The target was a YcfA-like protein from Microvirga.

Target sequence: MSDAKLTQQSEALEHCGYQIRLIQSGSEWMAFVARPKQRPTLIMAPDREAVTAKAKEWIAAQLTSTNDR

Starting nanobody (VHH), numbered sequentially along the chain: EVQLVESGGGLVQPGGSLTLSCAASGFSVSDVLPAWYRQAPGKKRELVAGIDFDLNTNYMDSVKGRFTISRDNAKNSVYLQMNSLRAEDTAVYYCATYHVTPTDYSFDYSILWGQGTLVTVSS

Folding the sequences together gives this model.
Amino acid sequence: MSDAKLTQQSEALEHCGYQIRLIQSGSEWMAFVARPKQRPTLIMAPDREAVTAKAKEWIAAQLTSTNDR
Amino acid sequence: EVQLVESGGGLVQPGGSLTLSCAASGFSVSDVLPAWYRQAPGKKRELVAGIDFDLNTNYMDSVKGRFTISRDNAKNSVYLQMNSLRAEDTAVYYCATYHVTPTDYSFDYSILWGQGTLVTVSS
């Protein structure tokens, strides 16, 4: 099945009704971000703090941009 | 049997191009999140590129504008087009797929890895 172990810890956060799942992959970080029951978007950054910030910025953009223009 | 098989690696001069291919079997690439990783000698494996379900692509900063990840659902394959190659791109490149199942408030996932294909960029 998978060669990689699922024992590598991932961290789940909640922000403004979105779930953020953080995954470290080598020297990079990944975030899966979605509302419940939705397929996630993927965000990458070089560290945990950066990927978390990008995820929250992406969420904020979703909450404002879809209503305005 | 589920598996990923990479091909297309080789020796190339700086400034050159290569296309890596990753053939999937046992599942459809349209149901997963494809990614490419690489591991240079003496370094940790790092995420290079990924595609989400909305076909948005993400790249590490050092390859943006030079590398393109894509997928072909008809051939059940994932590709990495590498242009303007540099010596620091020398690495074993791995195809990976994230198999993600949304739940009420979270995600279950697993990762499938390929065997790797060596890319050497040398003059």
């Amino acid at each position: 099945m998978s060669d990689a172990k699922l024992t590598q810890q991932s961290e789940a956060l909640e922000h403004c009704g979105y779930q953020i799942r953080l995954i470290q992959s080598g020297s990079e970080w990944m975030a899966f971000v979605a509302r419940p029951k939705q397929r996630p978007t993927l965000i990458m950054a070089p560290d945990r703090e950066a990927v978390t910030a990008k995820a929250k910025e992406w969420i904020a953009a979703q909450l404002t941009s879809t209503n305005d223009r | 049997e589920v598996q990923l098989v990479e091909s297309g690696g080789g020796l190339v001069q700086p400034g050159g191009s290569l296309t890596l291919s990753c053939a999937a079997s046992g599942f459809s690439v349209s149901d997963v999140l494809p990614a490419w990783y690489r591991q240079a000698p003496g370094k940790k494996r790092e995420l290079v590129a990924g595609i989400d379900f909305d076909l948005n692509t993400n790249y590490m900063d050092s390859v943006k504008g030079r590398f393109t990840i894509s997928r072909d659902n008809a051939k059940n394959s994932v590709y990495l087009q590498m242009n303007s190659l540099r010596a620091e791109d020398t690495a074993v490149y791995y195809c990976a797929t994230y198999h993600v199942t949304p739940t009420d408030y979270s995600f279950d996932y697993s990762i499938l890895w390929g065997q790797g294909t060596l890319v050497t960029v040398s003059s």

All structures and effects were computed rather than measured, with each outcome drawn from a comparison of predicted interfaces.

## Trial 1: Y105→N

The swap Y105→N, in the binder's CDR3, was predicted to be tolerated, and the starting design remained the baseline. The tyrosine had only grazed target Q19 and P36, and asparagine kept a faint contact with Q19. Small gains and losses in packing appeared elsewhere, but the ring itself seemed to contribute little.

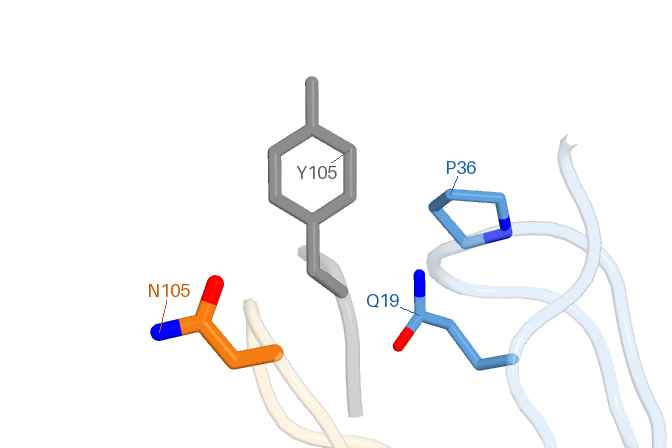
Y105→N beside target Q19 and P36, with the old side chain in gray, the new one in orange and target residues in blue. In every panel, a dashed line is a polar contact in that particular model; the text follows the consensus of the predictions, so the two can differ.

## Trial 2: L33→Y

In CDR1, L33→Y made no appreciable difference to the calculation and was not kept. Like leucine, tyrosine rested against target F32, and it also reached target P40 and hydrogen-bonded to its backbone. However, binder F53 lost its packing with P40, as did binder D52 with target T41. The new contacts may simply have offset those lost.

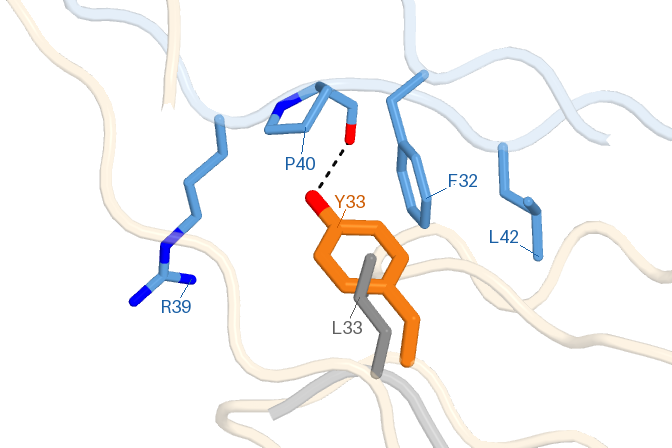
L33→Y with target F32, R39, P40 and L42.

## Trial 3: L112→S

The calculation was indifferent to L112→S in CDR3, so the baseline stood. Leucine had brushed target M1, whereas serine made no lasting contact. A glancing hydrophobic contact with the end of a chain, which is often mobile, was probably worth little.

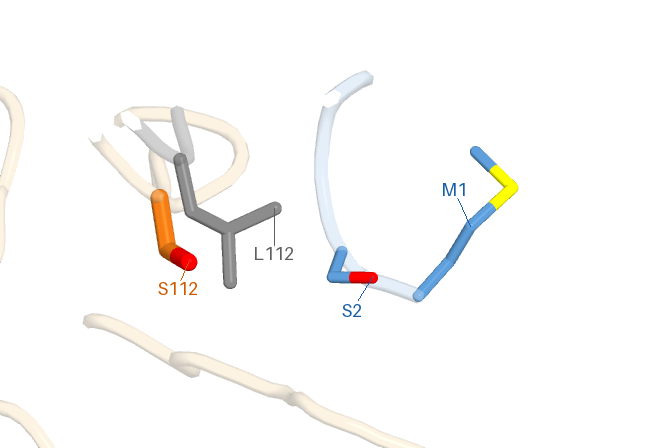
L112→S with target M1 and S2.

## Trial 4: Y105→L

Y105→L in CDR3 was also predicted to be tolerated, without displacing the baseline. Leucine stayed loosely in touch with target Q19 and gave up the tyrosine's marginal contact with P36. With polar and hydrophobic replacements faring alike, this position appeared to ask little of its side chain.

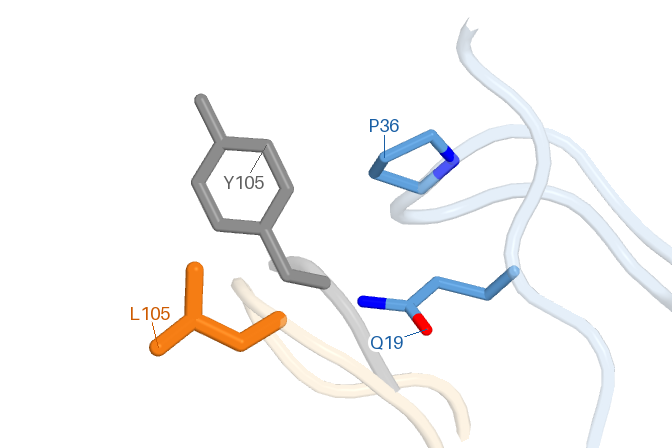
Y105→L with target Q19 and P36.

## Trial 5: D31→E

The CDR1 swap D31→E came out neutral and was set aside. Aspartate had been only just within reach of target R39. Glutamate carried the same negative charge on a longer side chain, yet the extra length produced no steady contact with the target.

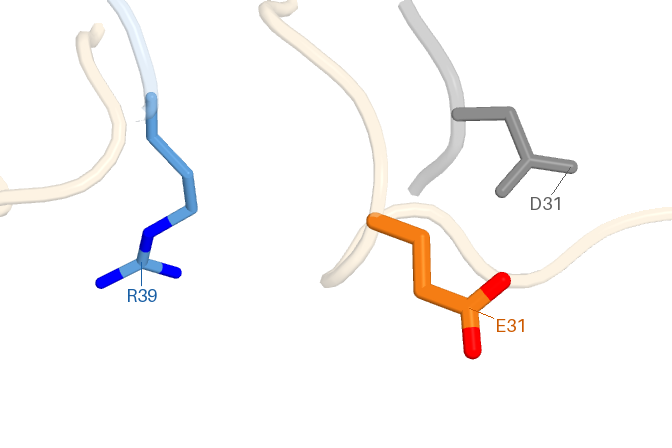
D31→E with target R39.

## Trial 6: L112→G

Removing a CDR3 side chain with L112→G was predicted to be tolerated, and the baseline was unchanged. The slight contact with target M1 disappeared, as it had with serine, while binder D31 gained a salt bridge to target R39. Together, the two swaps at position 112 suggested that its leucine was dispensable for the interface.

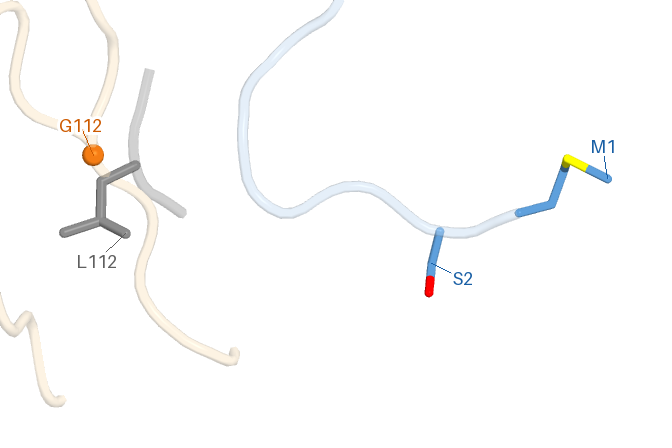
L112→G with target M1 and S2.

## Trial 7: L33→I

L33→I in CDR1 was favored by the calculation and became the baseline. Isoleucine lay against target F32 just as leucine had, and the gains appeared in CDR2. Binder D52 formed a hydrogen bond to the backbone of target L42, while binder N58 formed one to the backbone of target M44 and settled against I43. Isoleucine branches closer to the main chain than leucine, and that change of shape may have let CDR2 sit better along this target strand.

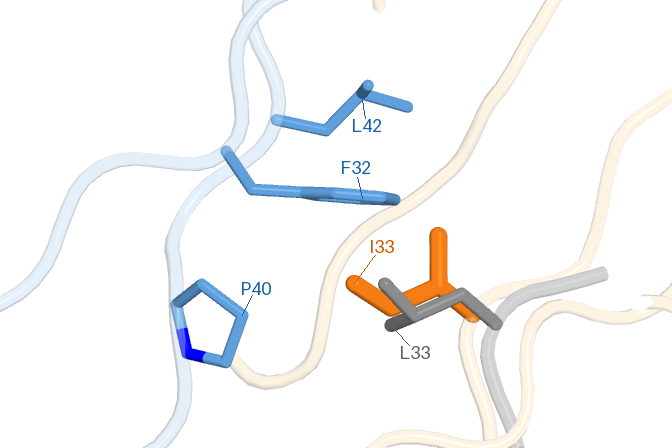
L33→I with target F32, P40 and L42.

## Trial 8: N58→Y

The CDR2 swap N58→Y was predicted to be damaging and was dropped. Asparagine had hydrogen-bonded to the backbone of target L42 and M44 while lying against I43 and M44. The tyrosine variant could not be placed on the target reliably, so its contacts were unknown. A bulky ring plausibly could not stand in for the small amide.

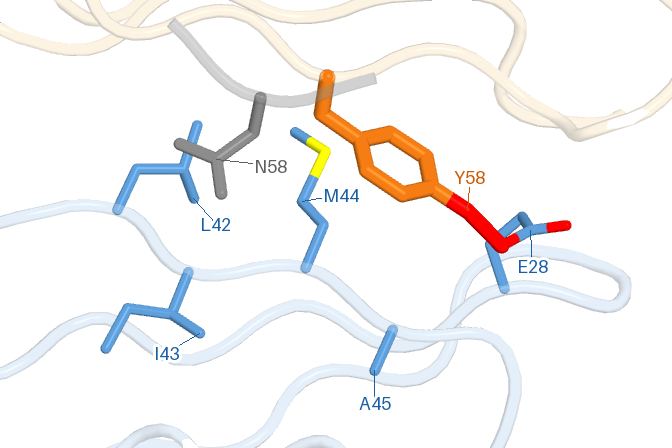
N58→Y with target E28, L42, I43, M44 and A45.

## Trial 9: S106→A

S106→A, in CDR3, left the prediction essentially unchanged and was not adopted. The serine's hydrogen bond to target R21 was lost, leaving alanine in slight contact with Q19 and R21. That bond apparently added little, as is common when water can serve as an alternative partner.

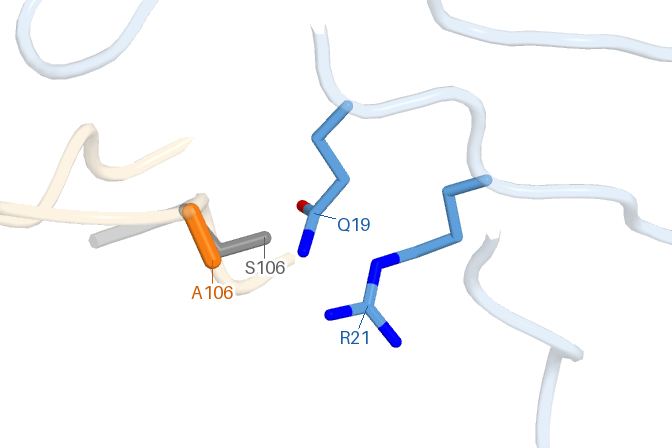
S106→A with target Q19 and R21.

## Trial 10: Y109→F

The calculation neither favored nor disfavored Y109→F in CDR3, and the baseline held. Phenylalanine retained the tyrosine's contact with target I23 and added S10 and R21. Elsewhere, binder K64 no longer sat near the like-charged target K54, but binder N58 lost its contact with target I43, and binder S106 its hydrogen bond to R21. These changes may have cancelled out.

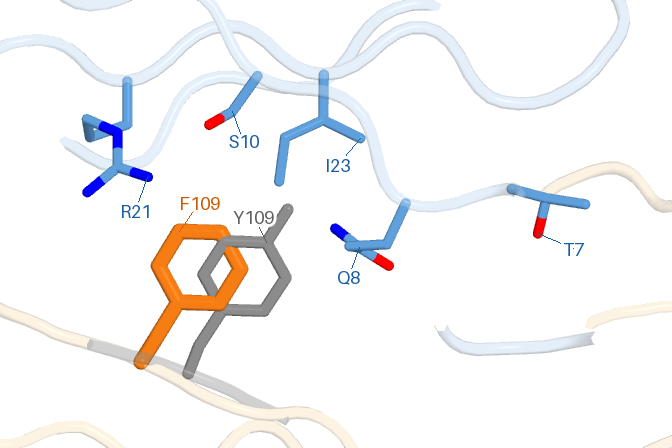
Y109→F with target T7, Q8, S10, R21 and I23.

## Trial 11: P102→V

P102→V in CDR3 was predicted to be advantageous and joined I33 in the baseline. Proline had leaned on target K37 and Q38. Valine instead met target A34 and P36 and made a main-chain hydrogen bond with the backbone of K37, while binder T103 lost its own such bond.

Unlike proline, valine has a backbone NH and no ring restraining the main chain, which may have let the loop reseat. Consistent with this, binder V100 gained contact with target F32 and binder Y109 with target R21, although binder S106 lost its bond to R21. Binder K64 also parted from target K54.

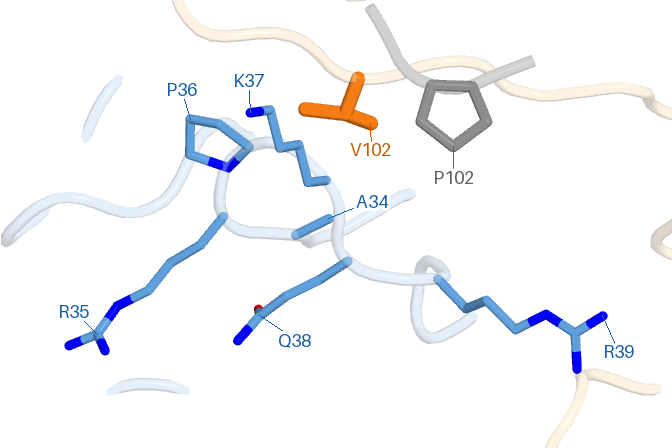
P102→V with target A34, R35, P36, K37, Q38 and R39.

## Trial 12: T103→V

The neighboring CDR3 swap, T103→V, was disfavored by the calculation, so threonine stayed. It had lightly touched target Q19, P36 and K37, whereas valine held no steady contact, and binder Y109 lost its packing with target R21. Valine is similar in shape but has a methyl in place of the hydroxyl, hinting that polarity mattered here. Such faint contacts did not fully explain the result.

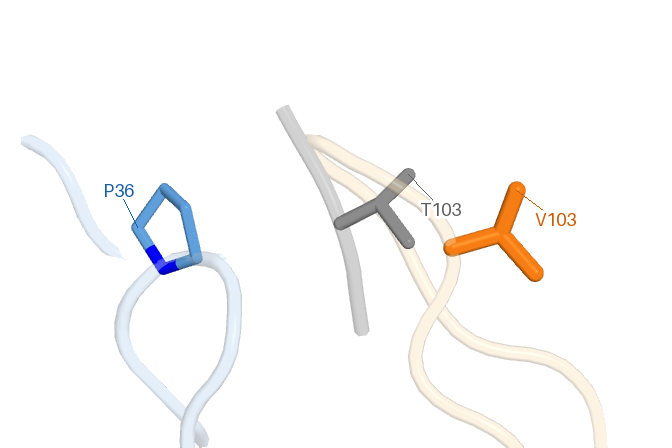
T103→V with target P36.

## Trial 13: Y98→F

Y98→F in CDR3 was predicted to be tolerated but was not carried forward. Both rings rested against target M30 and F32. On this hydrophobic patch, the aromatic ring seemed to matter more than its hydroxyl.

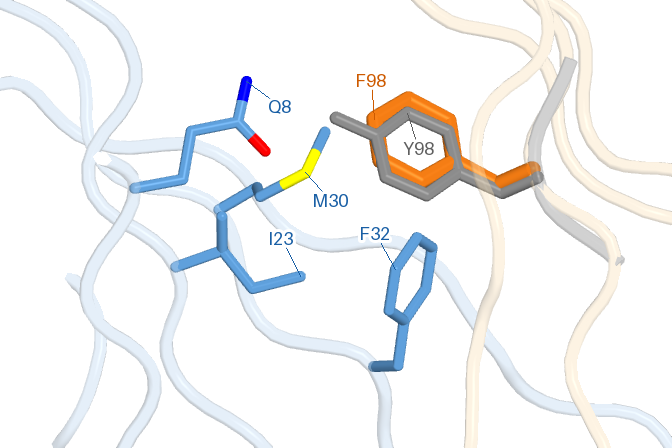
Y98→F with target Q8, I23, M30 and F32.

## Trial 14: N58→F

The calculation strongly disfavored N58→F in CDR2, and the baseline was retained. Phenylalanine lay along target L42, I43 and M44, but could not reproduce the asparagine's hydrogen bonds to the backbone of L42 and M44. Covering backbone polar groups without offering them a partner is generally costly, and that probably outweighed the hydrophobic contact.

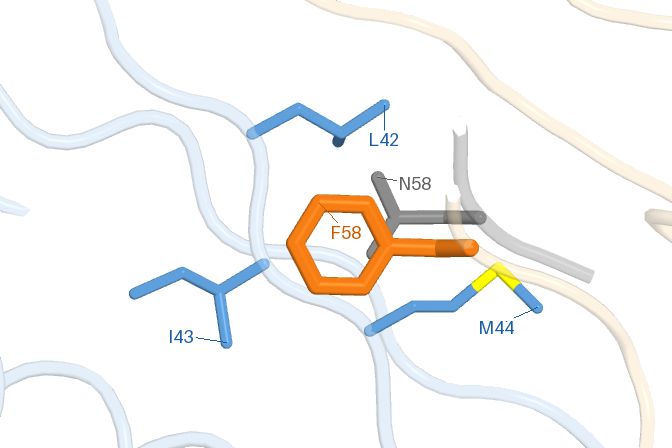
N58→F with target L42, I43 and M44.

## Trial 15: D31→T

D31→T in CDR1 was computed to be neutral and was not kept. In this baseline, aspartate formed a salt bridge with target R39. Uncharged threonine made no stable contact, and binder N58 also slipped away from target I43. The salt bridge therefore looked optional.

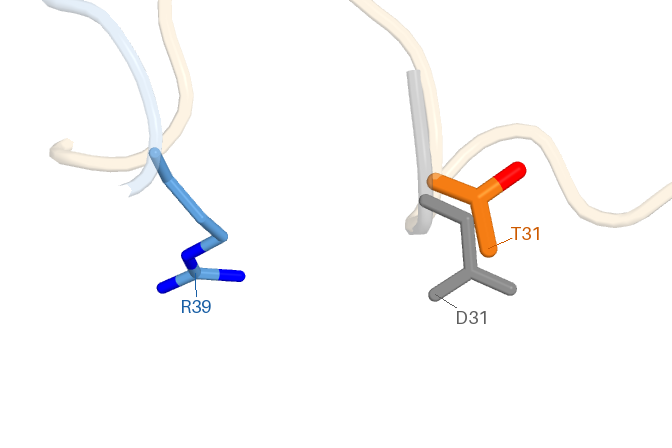
D31→T with target R39.

## Trial 16: F107→I

The CDR3 swap F107→I was favored by the calculation and entered the baseline alongside I33 and V102. Isoleucine preserved the contacts with target Q19, I20, R21 and F32, including the backbone hydrogen bond to R21, and additionally reached V33. Nearby, binder V102 came against target K37, binder D104 gained a backbone hydrogen bond to Q19, and binder D108 formed a salt bridge with R21. The smaller, branched side chain may have allowed the loop to fit the target's strands more closely.

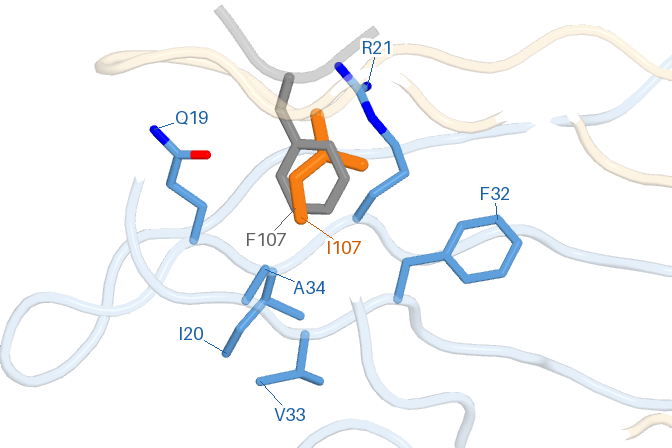
F107→I with target Q19, I20, R21, F32, V33 and A34.

## Trial 17: N58→L

N58→L in CDR2 was predicted to be damaging and was discarded. Leucine contacted target L42, I43 and M44 without the asparagine's hydrogen bonds to the backbone. Binder L47 also lost contact with target E28, and hydrogen bonds disappeared between binder Y98 and target Q8 and between binder D104 and target Q19. Because leucine is much nearer asparagine in size than the aromatic residues are, the missing amide was a likelier common cause at this position than bulk alone.

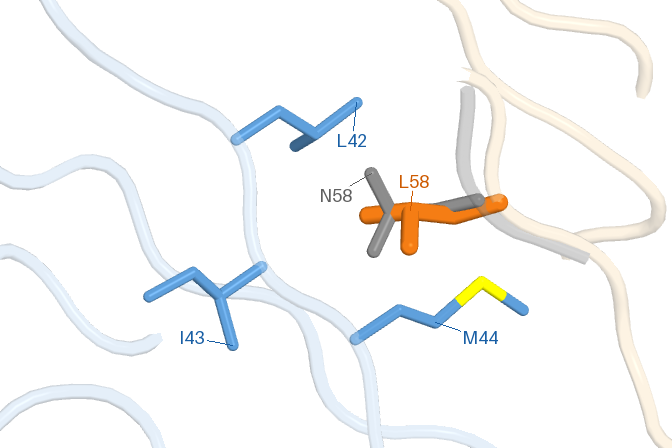
N58→L with target L42, I43 and M44.

## Trial 18: S106→A

Repeated on the updated CDR3, S106→A was again predicted to be tolerated and left the baseline in place. Serine no longer bonded to target R21, and both it and alanine merely skimmed Q19. Binder V102 picked up a contact with target Q38, with no evident benefit.

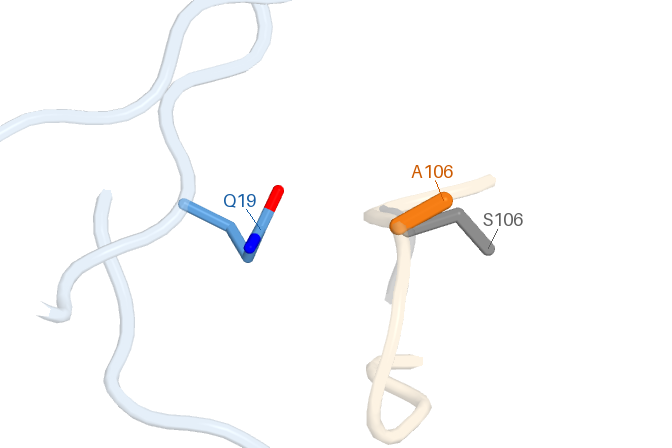
S106→A with target Q19.

## The resulting design

The best design was that of trial 16, carrying L33→I + P102→V + F107→I. The calculation favored it over the start by a wide margin, and its interface was predicted with confidence.

Final sequence: EVQLVESGGGLVQPGGSLTLSCAASGFSVSDVIPAWYRQAPGKKRELVAGIDFDLNTNYMDSVKGRFTISRDNAKNSVYLQMNSLRAEDTAVYYCATYHVTVTDYSIDYSILWGQGTLVTVSS

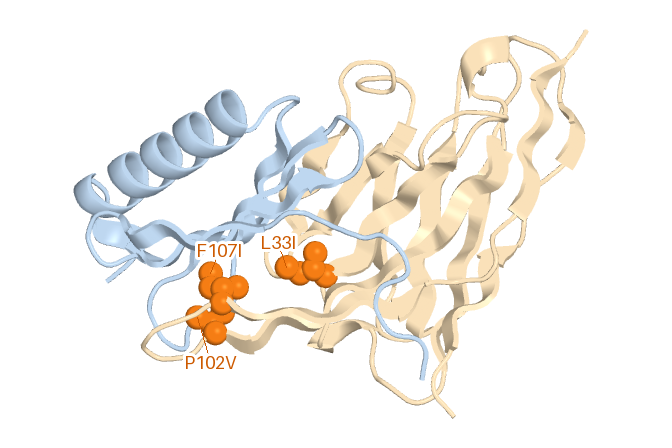
The whole final complex, with the target in pale blue, the binder in pale orange and the side chains of L33→I + P102→V + F107→I as orange spheres.

## What the target wanted from a binder

The predictions favored hydrophobic cover around target F32, supplied by binder I33, Y98, V100, I107 and Y109, with framework L47 against target M30 and M44. Side chains branched close to the backbone did best among those compared at three binder positions: isoleucine at 33 and 107, and valine at 102. Either tyrosine or phenylalanine served at 98 and 109.

Along the target strand from L42 to M44, the predictions favored polar partners for the backbone, provided by binder D52 and N58. They also preferred threonine at binder position 103, whose main chain bonded to target Q19 and K37 in the final model. The swaps to avoid were aromatic or aliphatic replacements for N58 and valine at 103, while those tried at binder positions 31, 105, 106 and 112 offered little to gain or lose.